The starting design is an 86-residue helical minibinder that rests its first and third helices against an isochorismatase-like domain-containing protein from Actinomycetes. All structures and binding changes described here are computed predictions, not experimental observations.

Target sequence: MDVSVIDPYPMPGPDLLVENRVDWTVDPERSALLVLNMQGFFLRPYARGTSPLDPLLANCSALMETCRRLRVPIVHTVQPGTQAPGERGLLTDFWGKGLDDVLEDAAIVDEVAPDASGAVLSAWRYSAFFGSGLERQLRSLGCEQLVICGVYAHLGCATTAVDAFSHNLEVFLAADAVADFSAHEHRAALAWAASCCAAVKPTAELTAELLGDAARAPRS

Starting binder sequence: MTLKEQVQEMVKELKEVIAALMADEDLSDEDFNDLEERFNKIIDKVNNAGKDELTVSQKAYALQQLNLLFEQVEDALEEQEERRRR

Predicted starting complex, target first:
């Protein structure tokens, strides 16, 4: 069954009170940005002009802009359109048919559109690592850190964070560049990730950390 | 038929061809050449599409999906040939 409507809720603000257990900082020389499932289908349940959608889009776009300027690799995932029954598996039992090949639903929304150099991988389950080639992609890029943004915080974002941690990546979950079904589920996902697999930080902090390392770029 | 609809129909057709090849059904050279010609024509239209036809993200998705699926048709043909040699 598709999630049809998500009530507006406040995006976690700069006063986010999530206690990190690690002191990791993001380094543009060894990180990648992962943008999860920012497709029309998954964003349609949110009301435009409201929270969390508008700040989600703005903050994901800001992370992408910073990463582009610094040449930090950006990887997008999309859930594939019409899937064969074996391809979708047990997801149908929880969520029904899923998205089809209608471009408005299947395409990443324009606010966070990939550029020509950006990788786009298929997300077959909750974790972006499952069946997608993401581990291989990150290894080939030499990445040791992963910044995660996109939807949904307690499903794709949180499960991907645990998998990335299990692959010995330092994980950064962008607290206000993710969204979920409710304020409660959003904040619970952040707290859970902070407790066991990620550094949870607002977008502004992540961009400041990235830009600080950009000041040390090699001389031309 | 709009460019969006042409893309959606080609995606559907490519998926059906892949499934048929994996089920060991034949695809004649004539039918493959026709498919390839129509595929290339749609790729050209997508590359040249204005924003009133496809948004930036729709163009990127269309190019990525179409090329991936066409590669899968070619892979399925190769796999079918290998199965038949055994």

The binder's Lys4, Val7, Gln58 and Tyr61 gather around target Leu103. Binder Lys4 and Lys15 form salt bridges with target Glu104 and Asp101 respectively, while binder Ser57 hydrogen-bonds to the backbone of the target loop running from Ile108 to Asp110. Each step is compared with the reference, the best design up to that point.

## Step 1: Position 64

What does Gln64Leu do on binder helix 3, where glutamine only grazes target Val120?

The variant scores far above the starting design and becomes the reference. Leucine lightly touches target Val78, Val120, Leu121 and Ser122, a mostly nonpolar strand surface that probably suits it better than an amide. Contacts also shift elsewhere: binder Tyr61 and Gln65 gain hydrogen bonds, while Gln8 and Ser57 give some up.

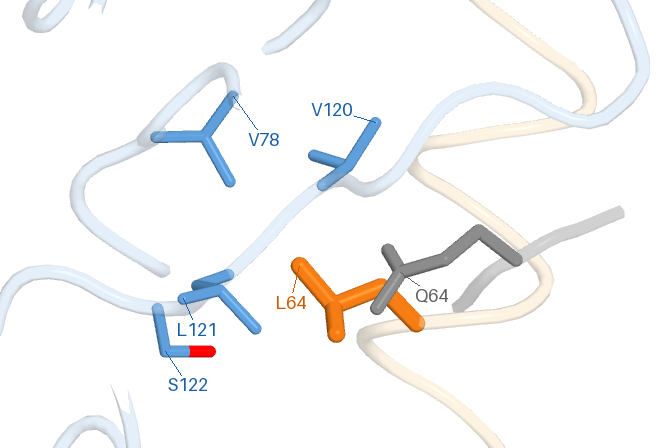
Gln64Leu, with the old side chain in gray, the new one in orange, and target Val78, Val120, Leu121 and Ser122 in blue. Dashes in these pictures mark polar contacts in a single prediction; the text goes by what most predictions agree on, which may be fewer bonds.

## Step 2: Position 58

Binder Gln58 lies against target Leu103, so how does Gln58Tyr fare?

It is predicted to destabilize the complex greatly. No reliable bound arrangement emerges, perhaps because the ring is too bulky for the cluster around Leu103.

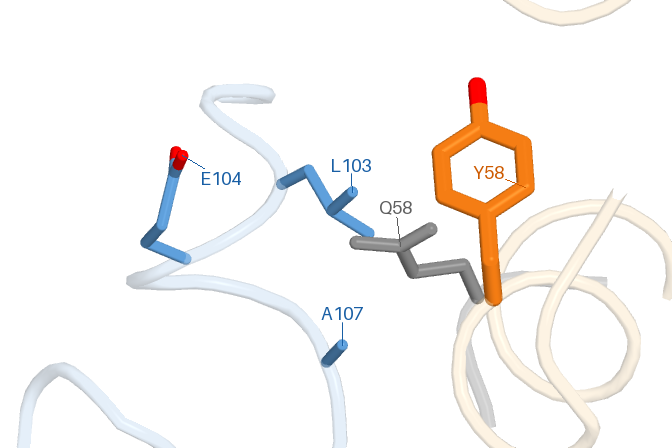
Gln58Tyr beside target Leu103, Glu104 and Ala107.

## Step 3: Position 54

What follows from Leu54Thr, in a binder loop where leucine just brushes target Leu103?

The design scores far below the reference and cannot be placed on the target with confidence. So faint a contact does not explain the loss, though leucine may help support the binder's own fold.

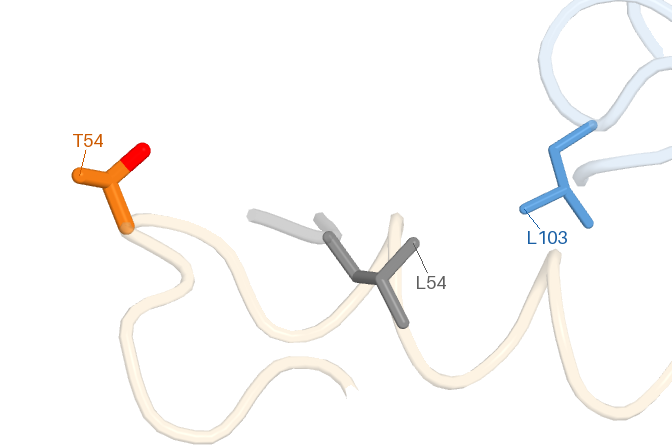
Leu54Thr laid onto the earlier design's pose, near target Leu103.

## Step 4: Position 64

How does Leu64Met compare, given leucine's light contact with target Val78, Val120, Leu121 and Ser122?

Methionine scores below leucine, which stays. It skims the same patch without reaching Leu121, and binder Val11 and Gln72 lose contacts. A flexible, unbranched chain may fit this surface less well.

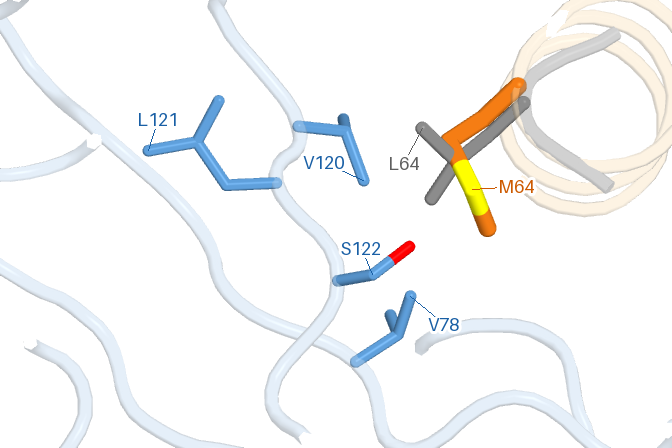
Leu64Met facing target Val78, Val120, Leu121 and Ser122.

## Step 5: Position 4

On binder helix 1, Lys4 leans on target Leu103 and pairs with Glu104. What is the effect of Lys4Val?

The variant scores about level with the reference and is not carried forward. Valine keeps the Leu103 contact but loses the salt bridge. Binder Val7 and Gln8 regain contacts with Leu103, which may compensate.

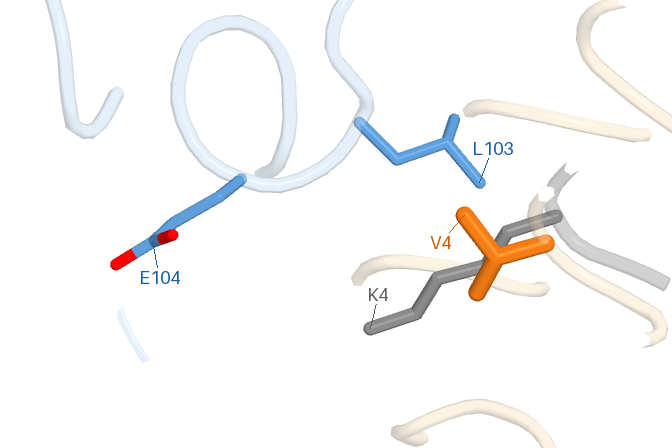
Lys4Val with target Leu103 and Glu104.

## Step 6: Position 4

And what of Lys4Met, replacing the same lysine against target Leu103 and Glu104?

This mutation is predicted to destabilize the complex, so lysine remains. Like valine, methionine touches Leu103 and gives up the salt bridge, but it brings no gains elsewhere. That may be why the loss shows here.

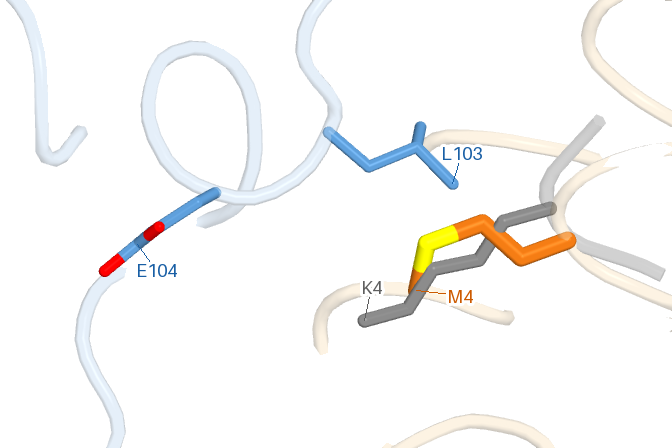
Lys4Met next to target Leu103 and Glu104.

## Step 7: Position 8

In the reference, binder Gln8 makes only glancing contact with target Val102. What does Gln8Glu change?

It scores above the reference and is carried forward with Leu64. Glutamate hydrogen-bonds to the backbone of target Leu103, binder Val7 settles against that leucine, and binder Tyr61 engages target Asp101. A carboxylate is a good acceptor for a backbone NH and plausibly anchors helix 1.

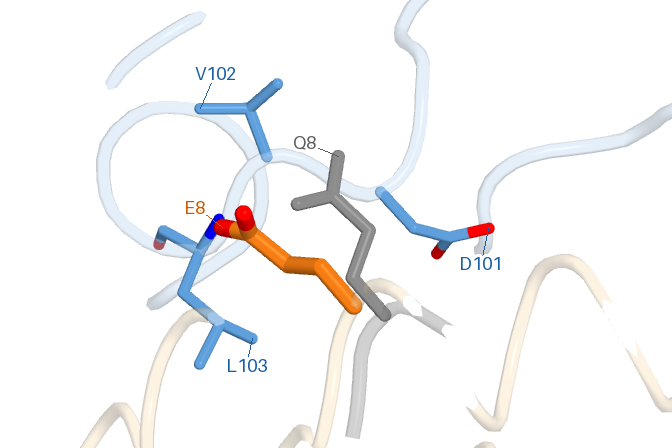
Gln8Glu alongside target Asp101, Val102 and Leu103.

## Step 8: Position 65

What happens with Gln65His, where the binder's glutamine touches and hydrogen-bonds to target Asp101?

The variant scores below the reference. Histidine still bonds to Asp101 and adds contact with target Pro80, but binder Tyr61 loses its hold on Asp101. The rigid ring may be disturbing its neighbor on the helix.

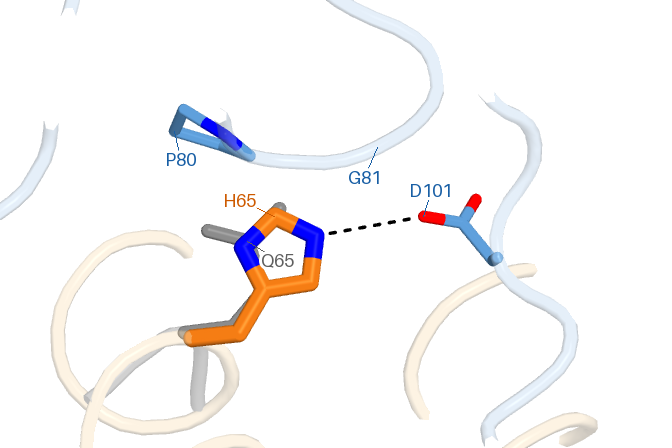
Gln65His among target Pro80, Gly81 and Asp101.

## Step 9: Position 8

Binder Glu8 hydrogen-bonds to the backbone of target Leu103. How does the complex respond to Glu8Phe?

A large destabilization is predicted, and glutamate stays. The ring lies against target Asp101 and Val102 but cannot make the backbone bond, and binder Val7, Val11 and Gln65 all lose packing. The site seems to favor an acceptor over nonpolar bulk.

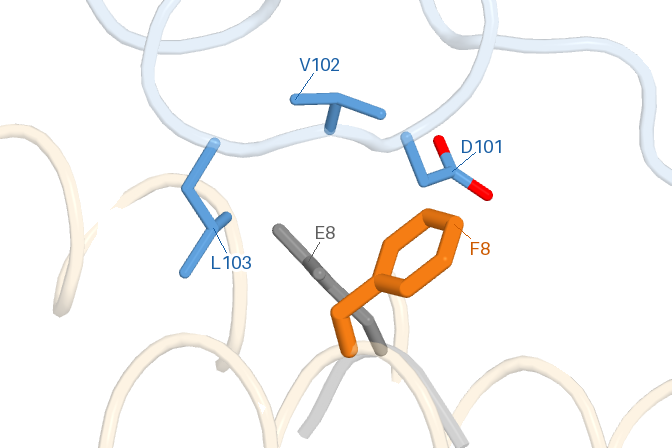
Glu8Phe with target Asp101, Val102 and Leu103.

## Step 10: Position 61

Binder Tyr61 nestles among target Val78, Pro80, Asp101, Leu103 and Ala106, hydrogen-bonding to Asp101 and the Gly81 backbone. Where does Tyr61Phe rank?

It scores far below the reference, with no dependable binding geometry. Only the hydroxyl has been removed, which suggests that its hydrogen bonds hold the ring in place.

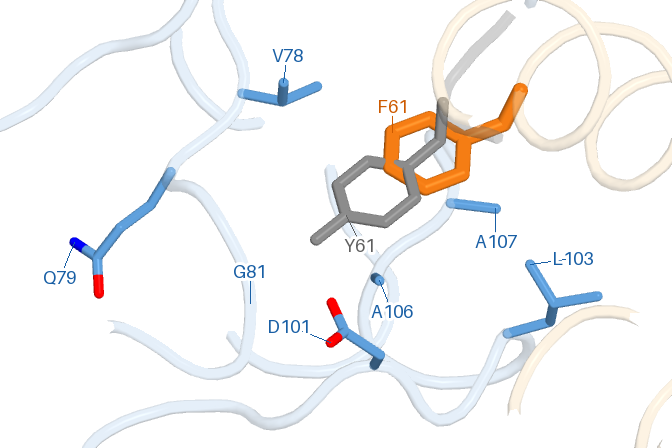
Tyr61Phe amid target Val78, Gln79, Gly81, Asp101, Leu103, Ala106 and Ala107.

## Step 11: Position 65

What comes of Gln65Arg, which puts a positive charge where the binder's glutamine bonds to target Asp101?

Predicted stability is essentially unchanged, and glutamine is kept. Arginine forms a salt bridge with Asp101, touches target Pro80 and bonds to the Gly81 backbone. The cost of ordering a long, charged chain and stripping away its water may cancel these gains.

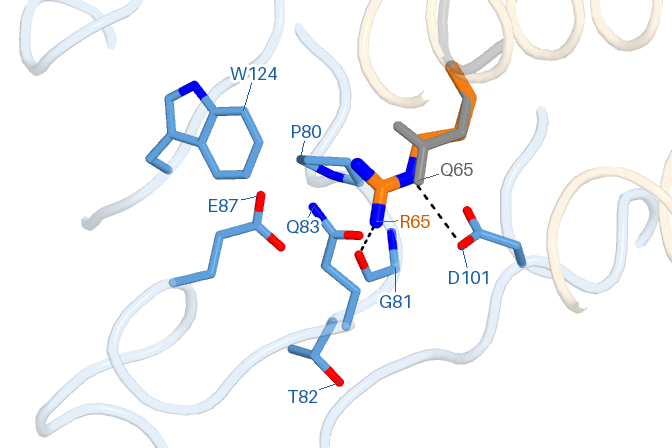
Gln65Arg with target Pro80, Gly81, Thr82, Gln83, Glu87, Asp101 and Trp124.

## Step 12: Position 57

Binder Ser57 sits against target Ile108 and hydrogen-bonds to its backbone. What does Ser57Trp do?

Tryptophan is predicted to destabilize the complex severely, and the binder's placement becomes uncertain. There is probably no room for a large ring so close to the target's main chain.

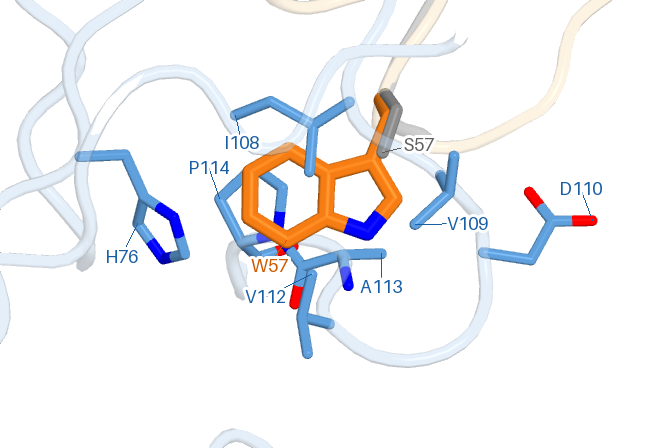
Ser57Trp laid onto the earlier design's pose, with target His76, Ile108, Val109, Asp110, Val112, Ala113 and Pro114.

## Step 13: Position 64

How does Leu64Tyr fare where leucine skims target Val78, Val120, Leu121 and Ser122?

Tyrosine scores far below leucine. It presses on both valines and hydrogen-bonds to Ser122, yet binder Ser57, Gln58 and Tyr61 lose packing as new bonds form near target Asp110. The larger side chain may shift helix 3, so that richer local contacts come with a poorer overall fit.

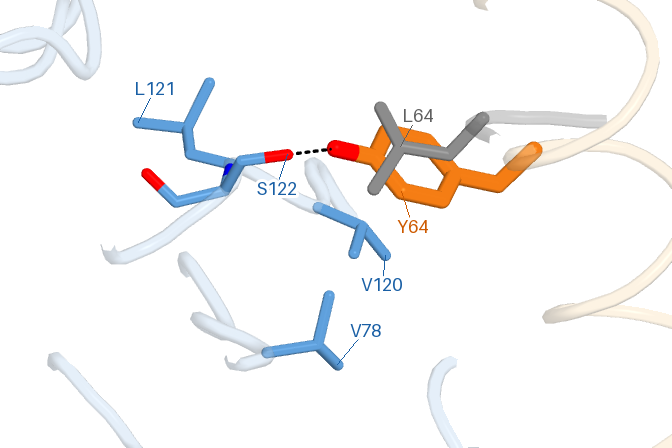
Leu64Tyr against target Val78, Val120, Leu121 and Ser122.

## Step 14: Position 72

Farther along helix 3, binder Gln72 hydrogen-bonds to target Glu87. What is the result of Gln72Arg?

The mutation is predicted to stabilize the complex and joins the reference. Arginine only brushes target Gln83 and Ala84, with no salt bridge to Glu87. The benefit may be indirect, since binder Ile18 and Ala19 now rest on target Ala84 and Pro85 respectively.

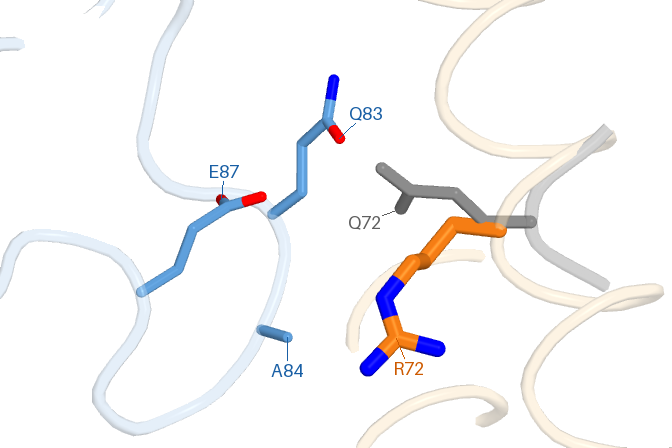
Gln72Arg near target Gln83, Ala84 and Glu87.

## Step 15: Position 55

What does Thr55Gln bring to the binder loop, where threonine scarcely reaches target Asp110?

The design scores far below the reference, so threonine stays. Glutamine makes fuller contact with Asp110, but binder Ile18 and Ala19 lose their packing and Tyr61 parts from target Pro80. Added length at this edge may tilt the binder away from the other.

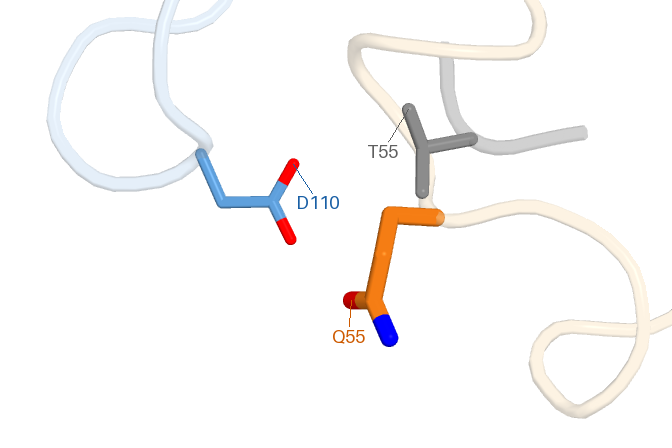
Thr55Gln beside target Asp110.

## What the target wants

The best design is Gln8Glu + Gln64Leu + Gln72Arg, which scores far above the start and has a confidently predicted interface.

Its sequence is: MTLKEQVEEMVKELKEVIAALMADEDLSDEDFNDLEERFNKIIDKVNNAGKDELTVSQKAYALLQLNLLFERVEDALEEQEERRRR

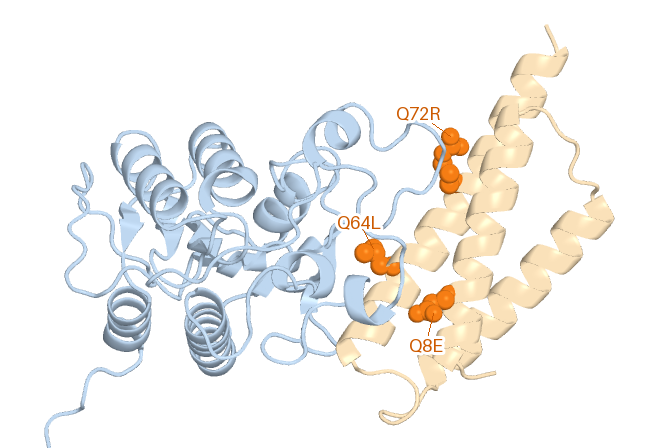
The whole complex, with the target in pale blue, the binder in pale orange, and the side chains of Gln8Glu + Gln64Leu + Gln72Arg as orange spheres.

The predictions favor a binder that surrounds target Leu103 and hydrogen-bonds to nearby backbone. On binder helix 3, that means tyrosine with its hydroxyl at 61, a small serine at 57 and glutamine at 58. Leucine is the best residue tried at 64, facing the nonpolar strands. Glutamine and arginine serve about equally at 65, beside target Asp101, and arginine is preferred to glutamine at 72.

On binder helix 1, glutamate is favored at 8 as a backbone acceptor, despite the like charge of target Glu104 nearby. Lysine or valine suits position 4. In the modelled complex, binder Lys15 pairs with target Asp101, while the nonpolar Ile18, Ala19 and Met22 cover target Ala84 and Pro85, although these binder positions are never varied.

The predictions weigh heavily against the aromatic rings tried at binder positions 8, 57, 58 and 64, against removing the Tyr61 hydroxyl, and against the loop mutations Leu54Thr and Thr55Gln. They also disfavor methionine at 4 or 64 and histidine at 65. Extra contacts at one side chain are a poor guide unless the rest of the interface keeps its fit.